Reshaping a nanobody against NrdH

A loop phenylalanine, sharing its surroundings with helical methionine, valine and glutamate side chains, marks this site on the glutaredoxin-like protein NrdH from Bacillaceae. All structures here are computed rather than measured, as is every verdict on whether a swap helps binding, hurts it or leaves it alone.

Target: MSKKIIVYTTNDCIECTMVKQVLTEEGIPFEVRDISVNHEYQKEVEKYGYLGVPVTIAGDKAVKGFTNELKEIIEMAKQEKLF

Starting nanobody: QVQLVETGGGLVQPGGSLRLSCTASGFTFSDYAMNWVRQAPGKGLEWLSRILPGIDLAKYADSVKGRFTISRDNAKNTLYLQMNSLQPDDTAVYFCARSRISARTARYYIDSWGQGTQVTVSS

Folding the sequences together gives this model.
């Protein structure tokens, strides 16, 4: 089953840039949702239990920040692409 | 003032191993991606490996993949390169380099270099 990856970002966010860069480098497609241009995206982030960005969503998983939890999403996405 | 100091170079026989260290000061080491780059005699710079800040994920040039391992110890402000199965073609000056990501281009670029340490692989 293909999982859509969503990254919530904002303007002038170095950590957000790092998330997008690593996903691109690993060949993982994702959708960007910029909270600075659409207030509904901030409401979506808050529903996952977070107050800020970056937030990366893959199916049931939500990860805040540029951490090893994001590495888990990356590895899961690469495994699904092989299948 | 950013400083990067490489140590651990030397002379080694083909098939041997070396571990390079790079001690960092003058910045918050854990916030930056760190790189190893080498320059063989008479050649240009060859990027070898990068380790990301905050994520245990590294990238390697094809020429060293499987033989070299980059790692970091943030508590010691030290970057490492474990080099195994060394061959004469690995003879070069090895540089530690700090990089940061540009928000504008979304690309990493090197903004600081060490002085380099010589590695010579010879019979």
């Amino acid at each position: 089953m293909s999982k859509k990856i969503i990254v919530y970002t904002t303007n002038d966010c170095i950590e957000c840039t790092m998330v997008k860069q690593v996903l691109t480098e690993e060949g993982i497609p994702f959708e960007v949702r910029d909270i600075s241009v659409n207030h509904e995206y901030q409401k979506e982030v808050e529903k996952y239990g977070y107050l800020g960005v970056p937030v990366t969503i893959a199916g049931d998983k939500a990860v805040k920040g540029f951490t090893n939890e994001l590495k888990e999403i990356i590895e899961m996405a690469k495994q699904e692409k092989l299948f | 003032q950013v400083q990067l100091v490489e140590t651990g170079g030397g002379l080694v026989q083909p098939g041997g191993s070396l571990r390079l260290s790079c001690t960092a000061s003058g910045f918050t080491f854990s916030d930056y991606a760190m790189n190893w780059v080498r320059q063989a005699p008479g050649k240009g710079l060859e990027w070898l490996s990068r380790i990301l800040p905050g994520i245990d994920l590294a990238k390697y040039a094809d020429s060293v993949k499987g033989r070299f391992t980059i790692s970091r110890d943030n508590a010691k402000n030290t970057l490492y390169l474990q080099m195994n199965s060394l061959q004469p073609d690995d003879t070069a000056v090895y540089f530690c380099a700090r990089s940061r990501i540009s928000a504008r281009t979304a690309r990493y670029y090197i903004d600081s270099w060490g002085q380099g340490t010589q590695v010579t692989v010879s019979s």

Numbering is sequential along each chain, not by an antibody scheme. Every swap is in the nanobody, in CDR2 (here positions 50 to 59) or CDR3 (101 to 108). Each mutant is made from the best design so far, and swaps carry forward only where stated.

1. Ile55 rests against target Phe66, Thr67, Leu70 and Lys71, and Ile101 against target Thr17, Met18 and Gln21. What comes of Ile55 to Phe with Ile101 to Met? Result: The mutant ranks far worse, with no reliable pose. One or both patches may need isoleucine's compact, branched shape.

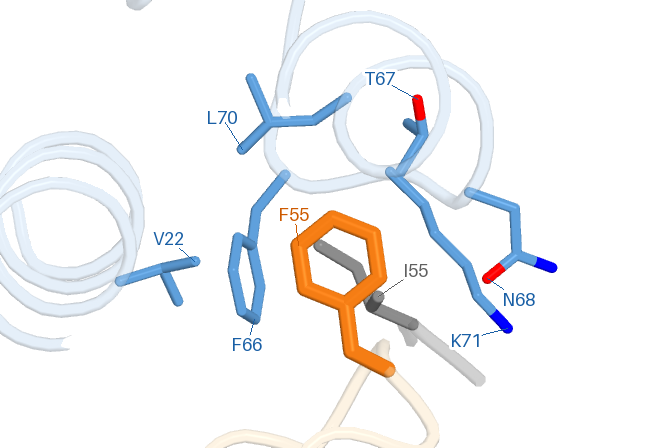
Ile55 to Phe near target Phe66, Thr67 and Lys71, with the old side chain gray, the new one orange and target residues blue. Only one of the repeated predictions is pictured each time, with dashes for its possible hydrogen bonds; the discussion ignores those that don't recur across predictions.

2. Ser102 grazes target Thr17, while Tyr108 leans on target Gln21. How does Ser102 to Asp with Tyr108 to Phe fare? Result: It underperforms in silico. Asp102 still grazes Thr17, Phe108 only brushes target Gln21 and Glu25, and nanobody Lys59 loses its packing and salt bridge with Glu25. Either the missing hydroxyl or the added charge could be responsible.

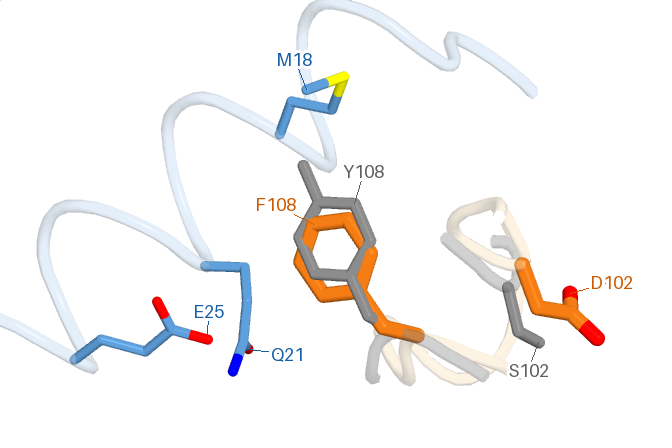
Tyr108 to Phe and Ser102 to Asp, with target Met18, Gln21 and Glu25.

3. Ala58 has no lasting contact with the target. Does Ala58 to Thr matter? Result: The mutant ranks worse. Thr58 has no steady partner either, so the contacts do not explain the loss.

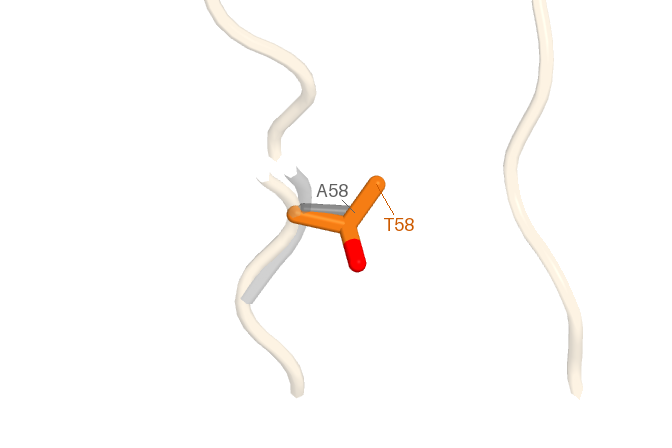
Ala58 to Thr, with no target residue close enough to draw.

4. Lys59 lies against target Glu25 and forms a salt bridge with it. What does Lys59 to His do? Result: The ranking is about the same. His59 keeps the packing and hydrogen-bonds to target Glu26, which may offset the lost charge pair.

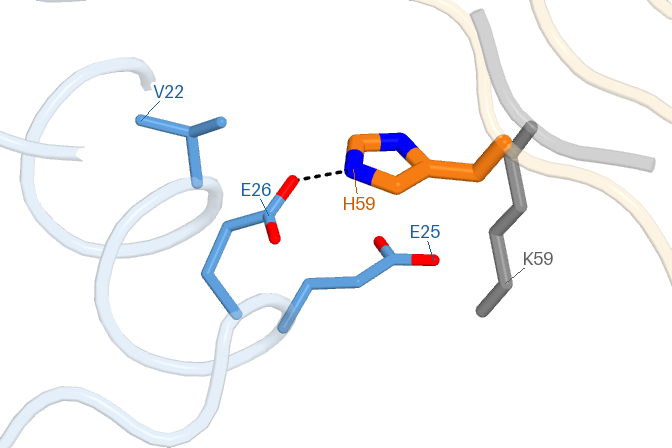
Lys59 to His, with target Val22, Glu25 and Glu26.

5. Gly54 skims target Phe66, Thr67 and Asn68. What follows from Gly54 to Phe? Result: Predicted stability is essentially unchanged. The ring meets target Met18 and Phe66, but nanobody Ile55 trades target Leu70 for Asn68, and nanobody Asp56 loses its salt bridge to target Lys71. Gains and losses may cancel.

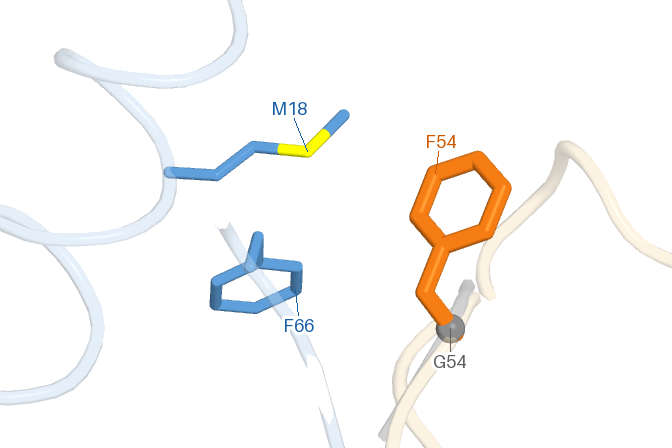
Gly54 to Phe, with target Met18 and Phe66.

6. Lys59 remains paired with target Glu25. How about Lys59 to Gln? Result: The swap is predicted to destabilize the complex greatly, and no dependable pose emerges. Since histidine manages without a salt bridge, glutamine perhaps fails to supply the substitute contacts.

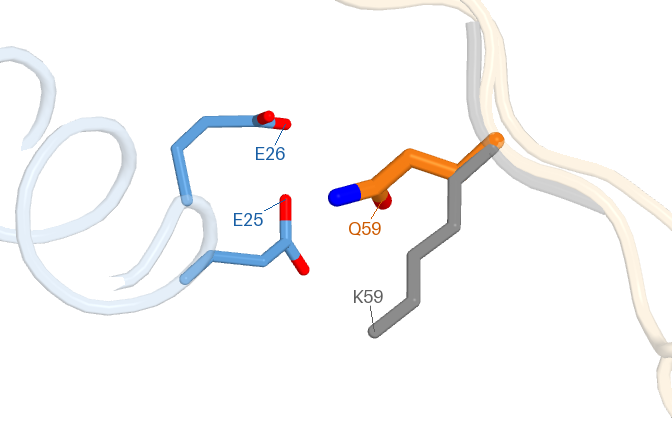
Lys59 to Gln laid onto the earlier pose, with target Glu25 and Glu26.

7. Ala106 makes only glancing contact with target Thr17 and Gln21. What happens with Ala106 to Glu? Result: The modelled interface improves, and the swap is kept. Glu106 presses on Thr17 and forms a salt bridge with target Lys20, although the bridge from nanobody Asp56 to target Lys71 goes. The longer, acidic side chain probably helps by reaching a positive charge that alanine cannot use.

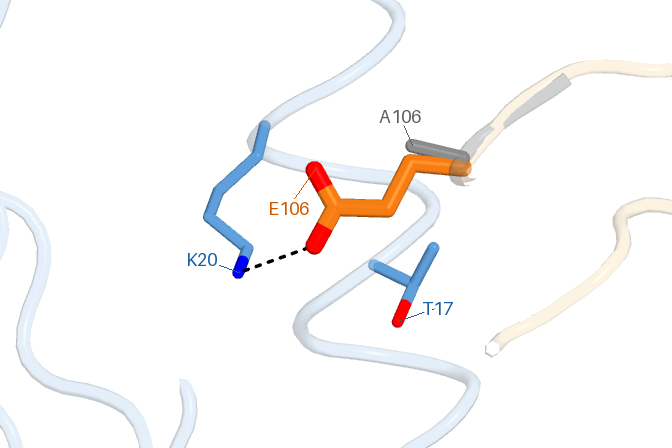
Ala106 to Glu, with target Thr17 and Lys20.

8. Ala103 just brushes target Ile14 and Thr17. What does Ala103 to Met change? Result: The mutant outperforms the best design so far in silico and takes its place. Met103 covers target Asp12, Cys13 and Ile14, and nanobody Ile101 now reaches Ile14 too. A longer nonpolar side chain likely buries surface that alanine leaves open.

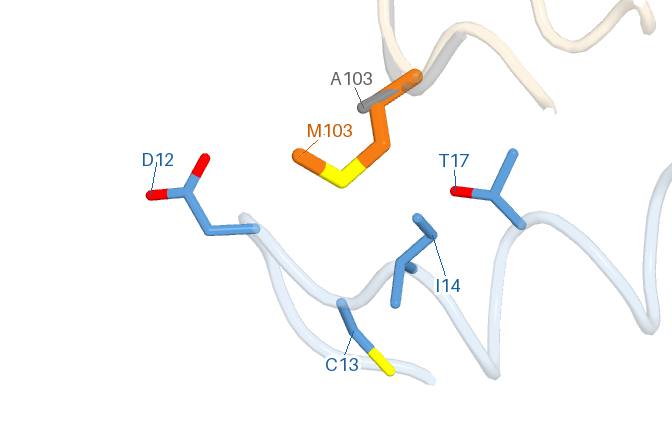
Ala103 to Met, with target Asp12, Cys13 and Ile14.

9. Gly54 still skims target Phe66, Thr67 and Asn68. How does Gly54 to Tyr compare? Result: It ranks about level. Like phenylalanine, tyrosine settles against target Met18 and Phe66, suggesting that a ring fits here but adds little.

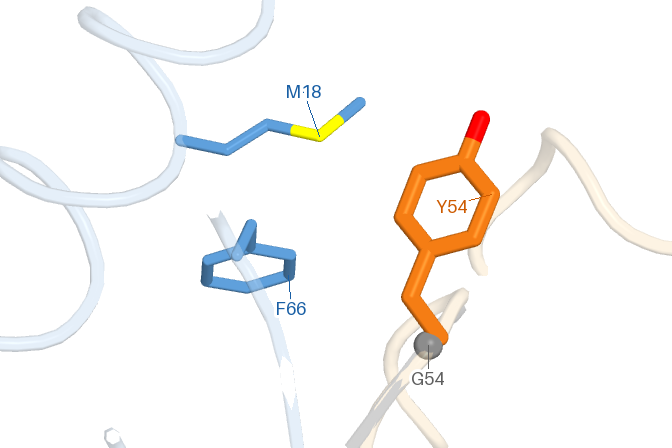
Gly54 to Tyr, with target Met18 and Phe66.

10. Gly54 grazes that same target loop, and Leu57 lies against target Lys71. What of Gly54 to Glu with Leu57 to Asn? Result: The mutant underperforms badly in silico and cannot be placed with confidence. A charge beside the nonpolar Phe66, the loss of leucine's packing, or both may be the cause.

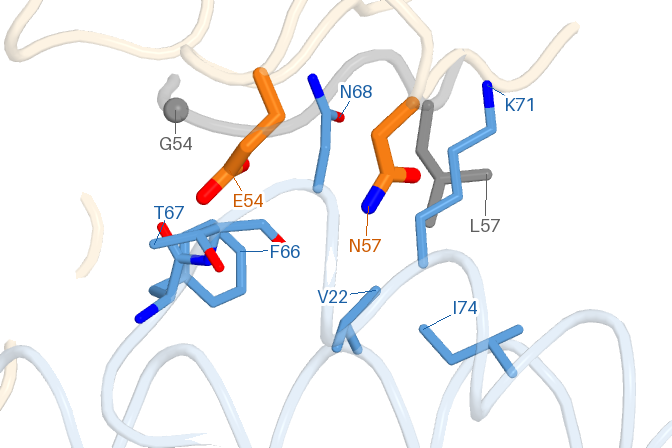
Leu57 to Asn and Gly54 to Glu laid onto the earlier pose, with target Phe66, Asn68 and Lys71.

11. Arg50 forms a salt bridge with target Glu25. What is the effect of Arg50 to Tyr? Result: It ranks far worse, and its pose is uncertain. A neutral ring cannot reproduce the charge pair, which may anchor the nanobody.

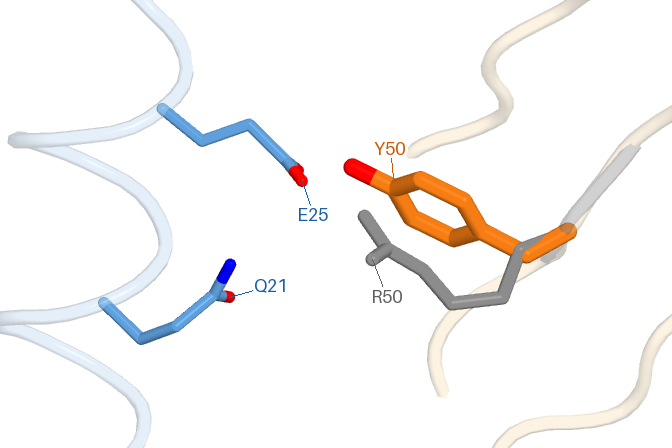
Arg50 to Tyr laid onto the earlier pose, with target Gln21 and Glu25.

12. Starting again from Arg50 bridged to target Glu25, what does Arg50 to Glu do? Result: Strong destabilization of the complex is predicted, with no trustworthy pose. The new carboxylate would probably repel Glu25.

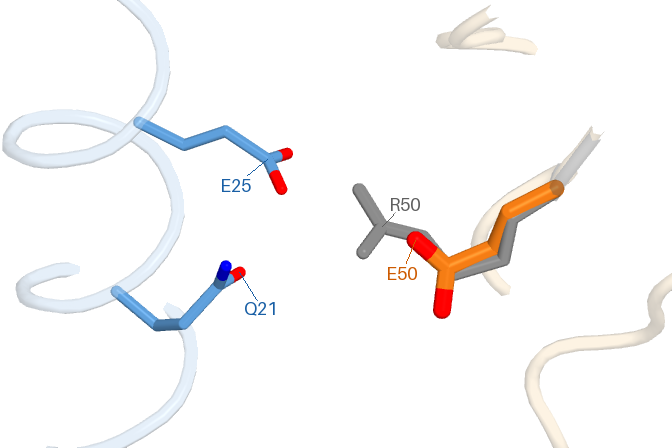
Arg50 to Glu laid onto the earlier pose, with target Gln21 and Glu25.

13. Leu52 sits on target Val22 and Phe66, and Met103 on target Asp12, Cys13 and Ile14. How does Leu52 to Phe with Met103 to Leu fare? Result: The mutant ranks better, and both swaps carry forward. Phe52 keeps the same partners, while Leu103 holds Asp12 and Ile14 without Cys13. The ring may fill its nonpolar patch more fully, or leucine may cost less flexibility on binding, but neither swap is tested alone.

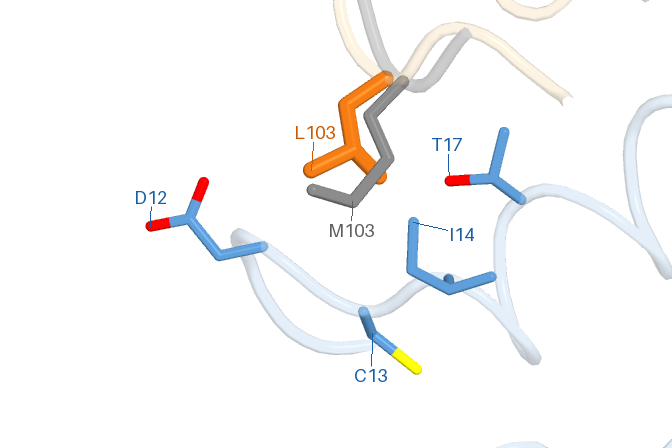
Met103 to Leu, with target Asp12, Cys13 and Ile14.

14. Gly54 lightly touches target Phe66, Thr67 and Asn68, while Ile55 rests on Phe66, Thr67 and Lys71. What comes of Gly54 to Gln with Ile55 to Phe? Result: The modelled interface deteriorates sharply. Gln54 and nanobody Pro53 meet Phe66, and Phe55 adds Asn68. However, nanobody Asp56 loses its backbone hydrogen bonds to Asn68 and Lys71, and nanobody Ile101 leaves target Ile14. The added bulk may shift CDR2 out of register. Phe55 also appears in the first mutant, making it a suspect, though an unproven one.

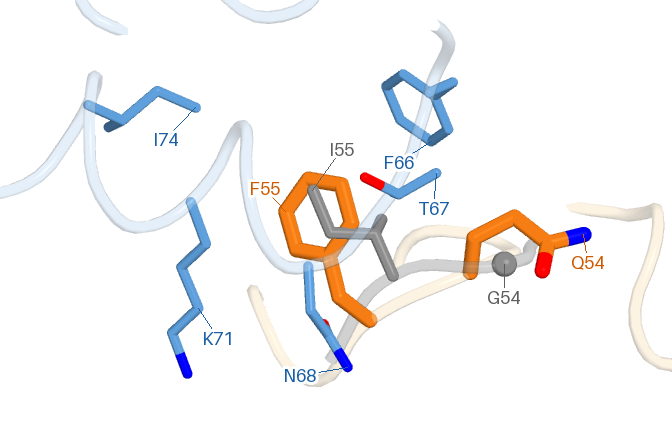
Ile55 to Phe and Gly54 to Gln, with target Phe66, Thr67, Asn68 and Lys71.

15. Arg50 still pairs with target Glu25. How does Arg50 to Tyr behave now that the nanobody carries Phe52 and Leu103? Result: Again it ranks far worse. This time Tyr50 hydrogen-bonds to target Gln21, while nanobody Ile55 slips off target Lys71. That neutral bond appears a poor substitute for the salt bridge.

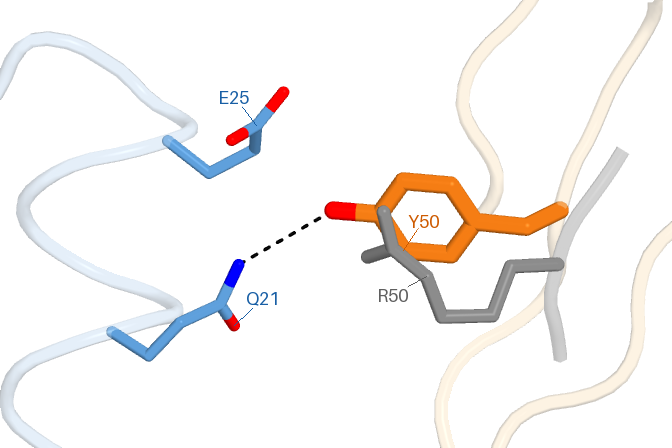
Arg50 to Tyr, with target Gln21 and Glu25.

16. Ile101 nestles among Ile14, Thr17, Met18 and Gln21 on a target helix. What happens with Ile101 to Ser? Result: The mutant underperforms by a wide margin in silico, with no convincing pose. Small, polar serine probably leaves this largely nonpolar patch unfilled.

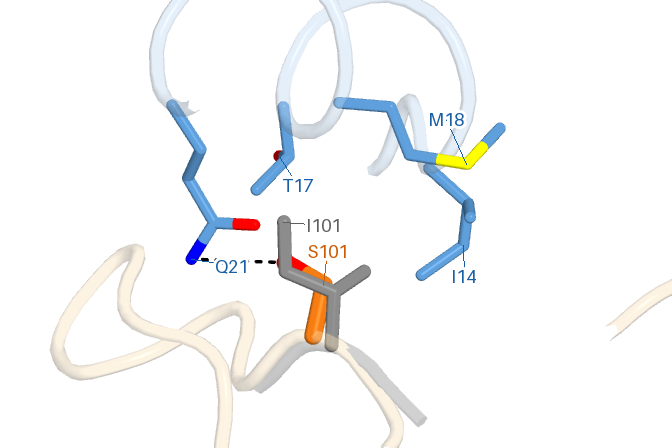
Ile101 to Ser, with target Ile14, Thr17, Met18 and Gln21.

17. Asp56 is linked to target Asn68 and Lys71 through backbone hydrogen bonds. What follows from Asp56 to Gly? Result: The swap is predicted to destabilize the complex severely. Gly56 merely grazes Lys71, and nanobody Ile55 and Ile101 lose target Lys71 and Ile14, respectively. The missing bonds and glycine's flexibility may loosen the wider interface.

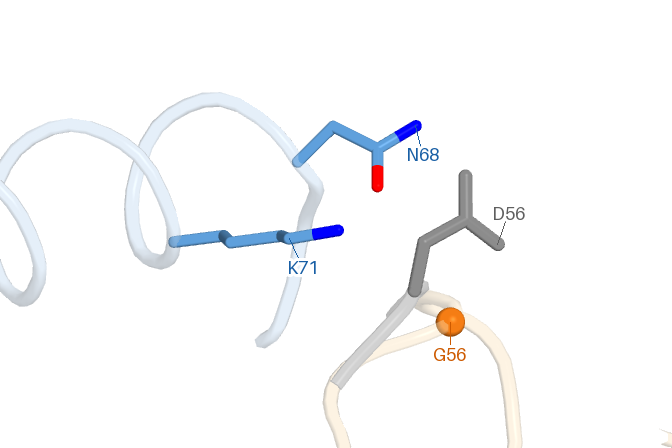
Asp56 to Gly, with target Asn68 and Lys71.

18. Arg50 bridges to target Glu25, and Ile101 contacts target Ile14, Thr17, Met18 and Gln21. What about Arg50 to Gly with Ile101 to Leu? Result: The mutant ranks far worse and has no well-defined pose. Losing arginine could be enough, judging by the other swaps there, so leucine's effect remains unknown.

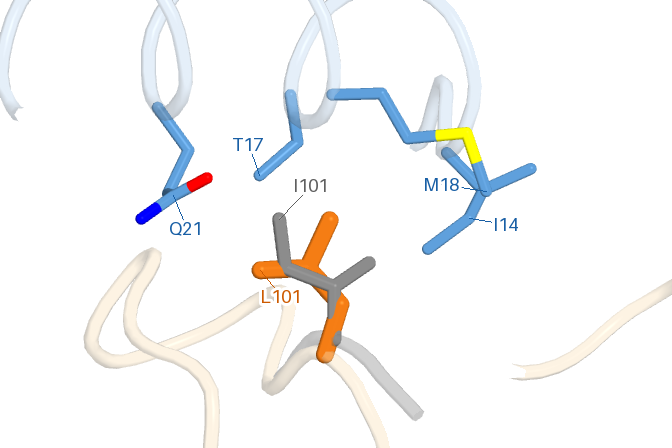
Ile101 to Leu, with target Ile14, Thr17, Met18 and Gln21.

19. Leu103 lies on target Asp12 and Ile14. How does Leu103 to Tyr compare? Result: It underperforms in silico. Tyr103 keeps both partners and adds target Cys13, and nanobody Glu106 gains packing against target Lys20. These contacts do not account for the decline; perhaps a rigid, polar-tipped ring suits the spot less than an aliphatic chain.

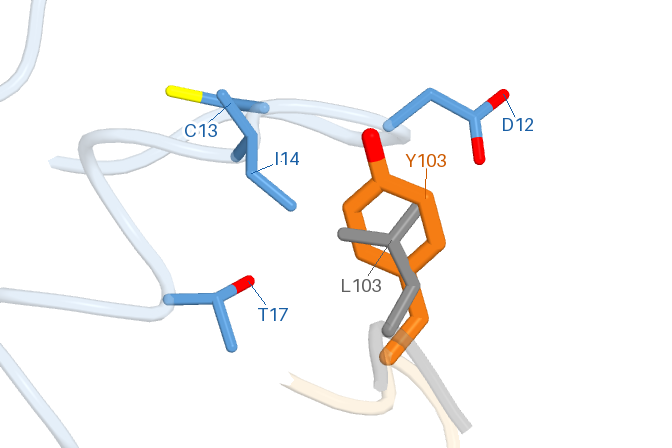
Leu103 to Tyr, with target Asp12, Cys13 and Ile14.

The best design overall is mutant 13, which differs from the start by Leu52 to Phe, Ala103 to Leu and Ala106 to Glu. It ranks far better than the starting nanobody, and its interface is predicted with confidence.

Final nanobody: QVQLVETGGGLVQPGGSLRLSCTASGFTFSDYAMNWVRQAPGKGLEWLSRIFPGIDLAKYADSVKGRFTISRDNAKNTLYLQMNSLQPDDTAVYFCARSRISLRTERYYIDSWGQGTQVTVSS

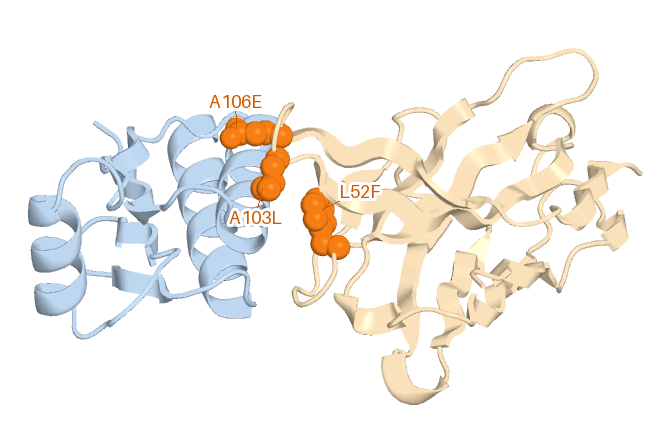
The final complex, with the target pale blue, the nanobody pale orange and side chains that differ from the start as orange spheres.

What does this target want from a binder? The predictions favor complementary charges along the target helix: Arg50 facing target Glu25, and Glu106 facing target Lys20. Nanobody position 59, also beside Glu25, accepts lysine or histidine.

They also favor fitted nonpolar side chains. In CDR3, Ile101 covers the target helix from Ile14 to Gln21, while leucine or methionine at 103 reaches target Asp12 and Ile14. In CDR2, Ile55 and phenylalanine or leucine at 52 lie against target Phe66, and Asp56 secures backbone hydrogen bonds to target Asn68 and Lys71.

The models argue against replacing Arg50, and against Gly56, Thr58, Gln59, Ser101 or Tyr103 in the nanobody. Phe55 is doubtful, and an aromatic ring at 54 brings no clear gain, so added contact alone is no guarantee of better predicted binding.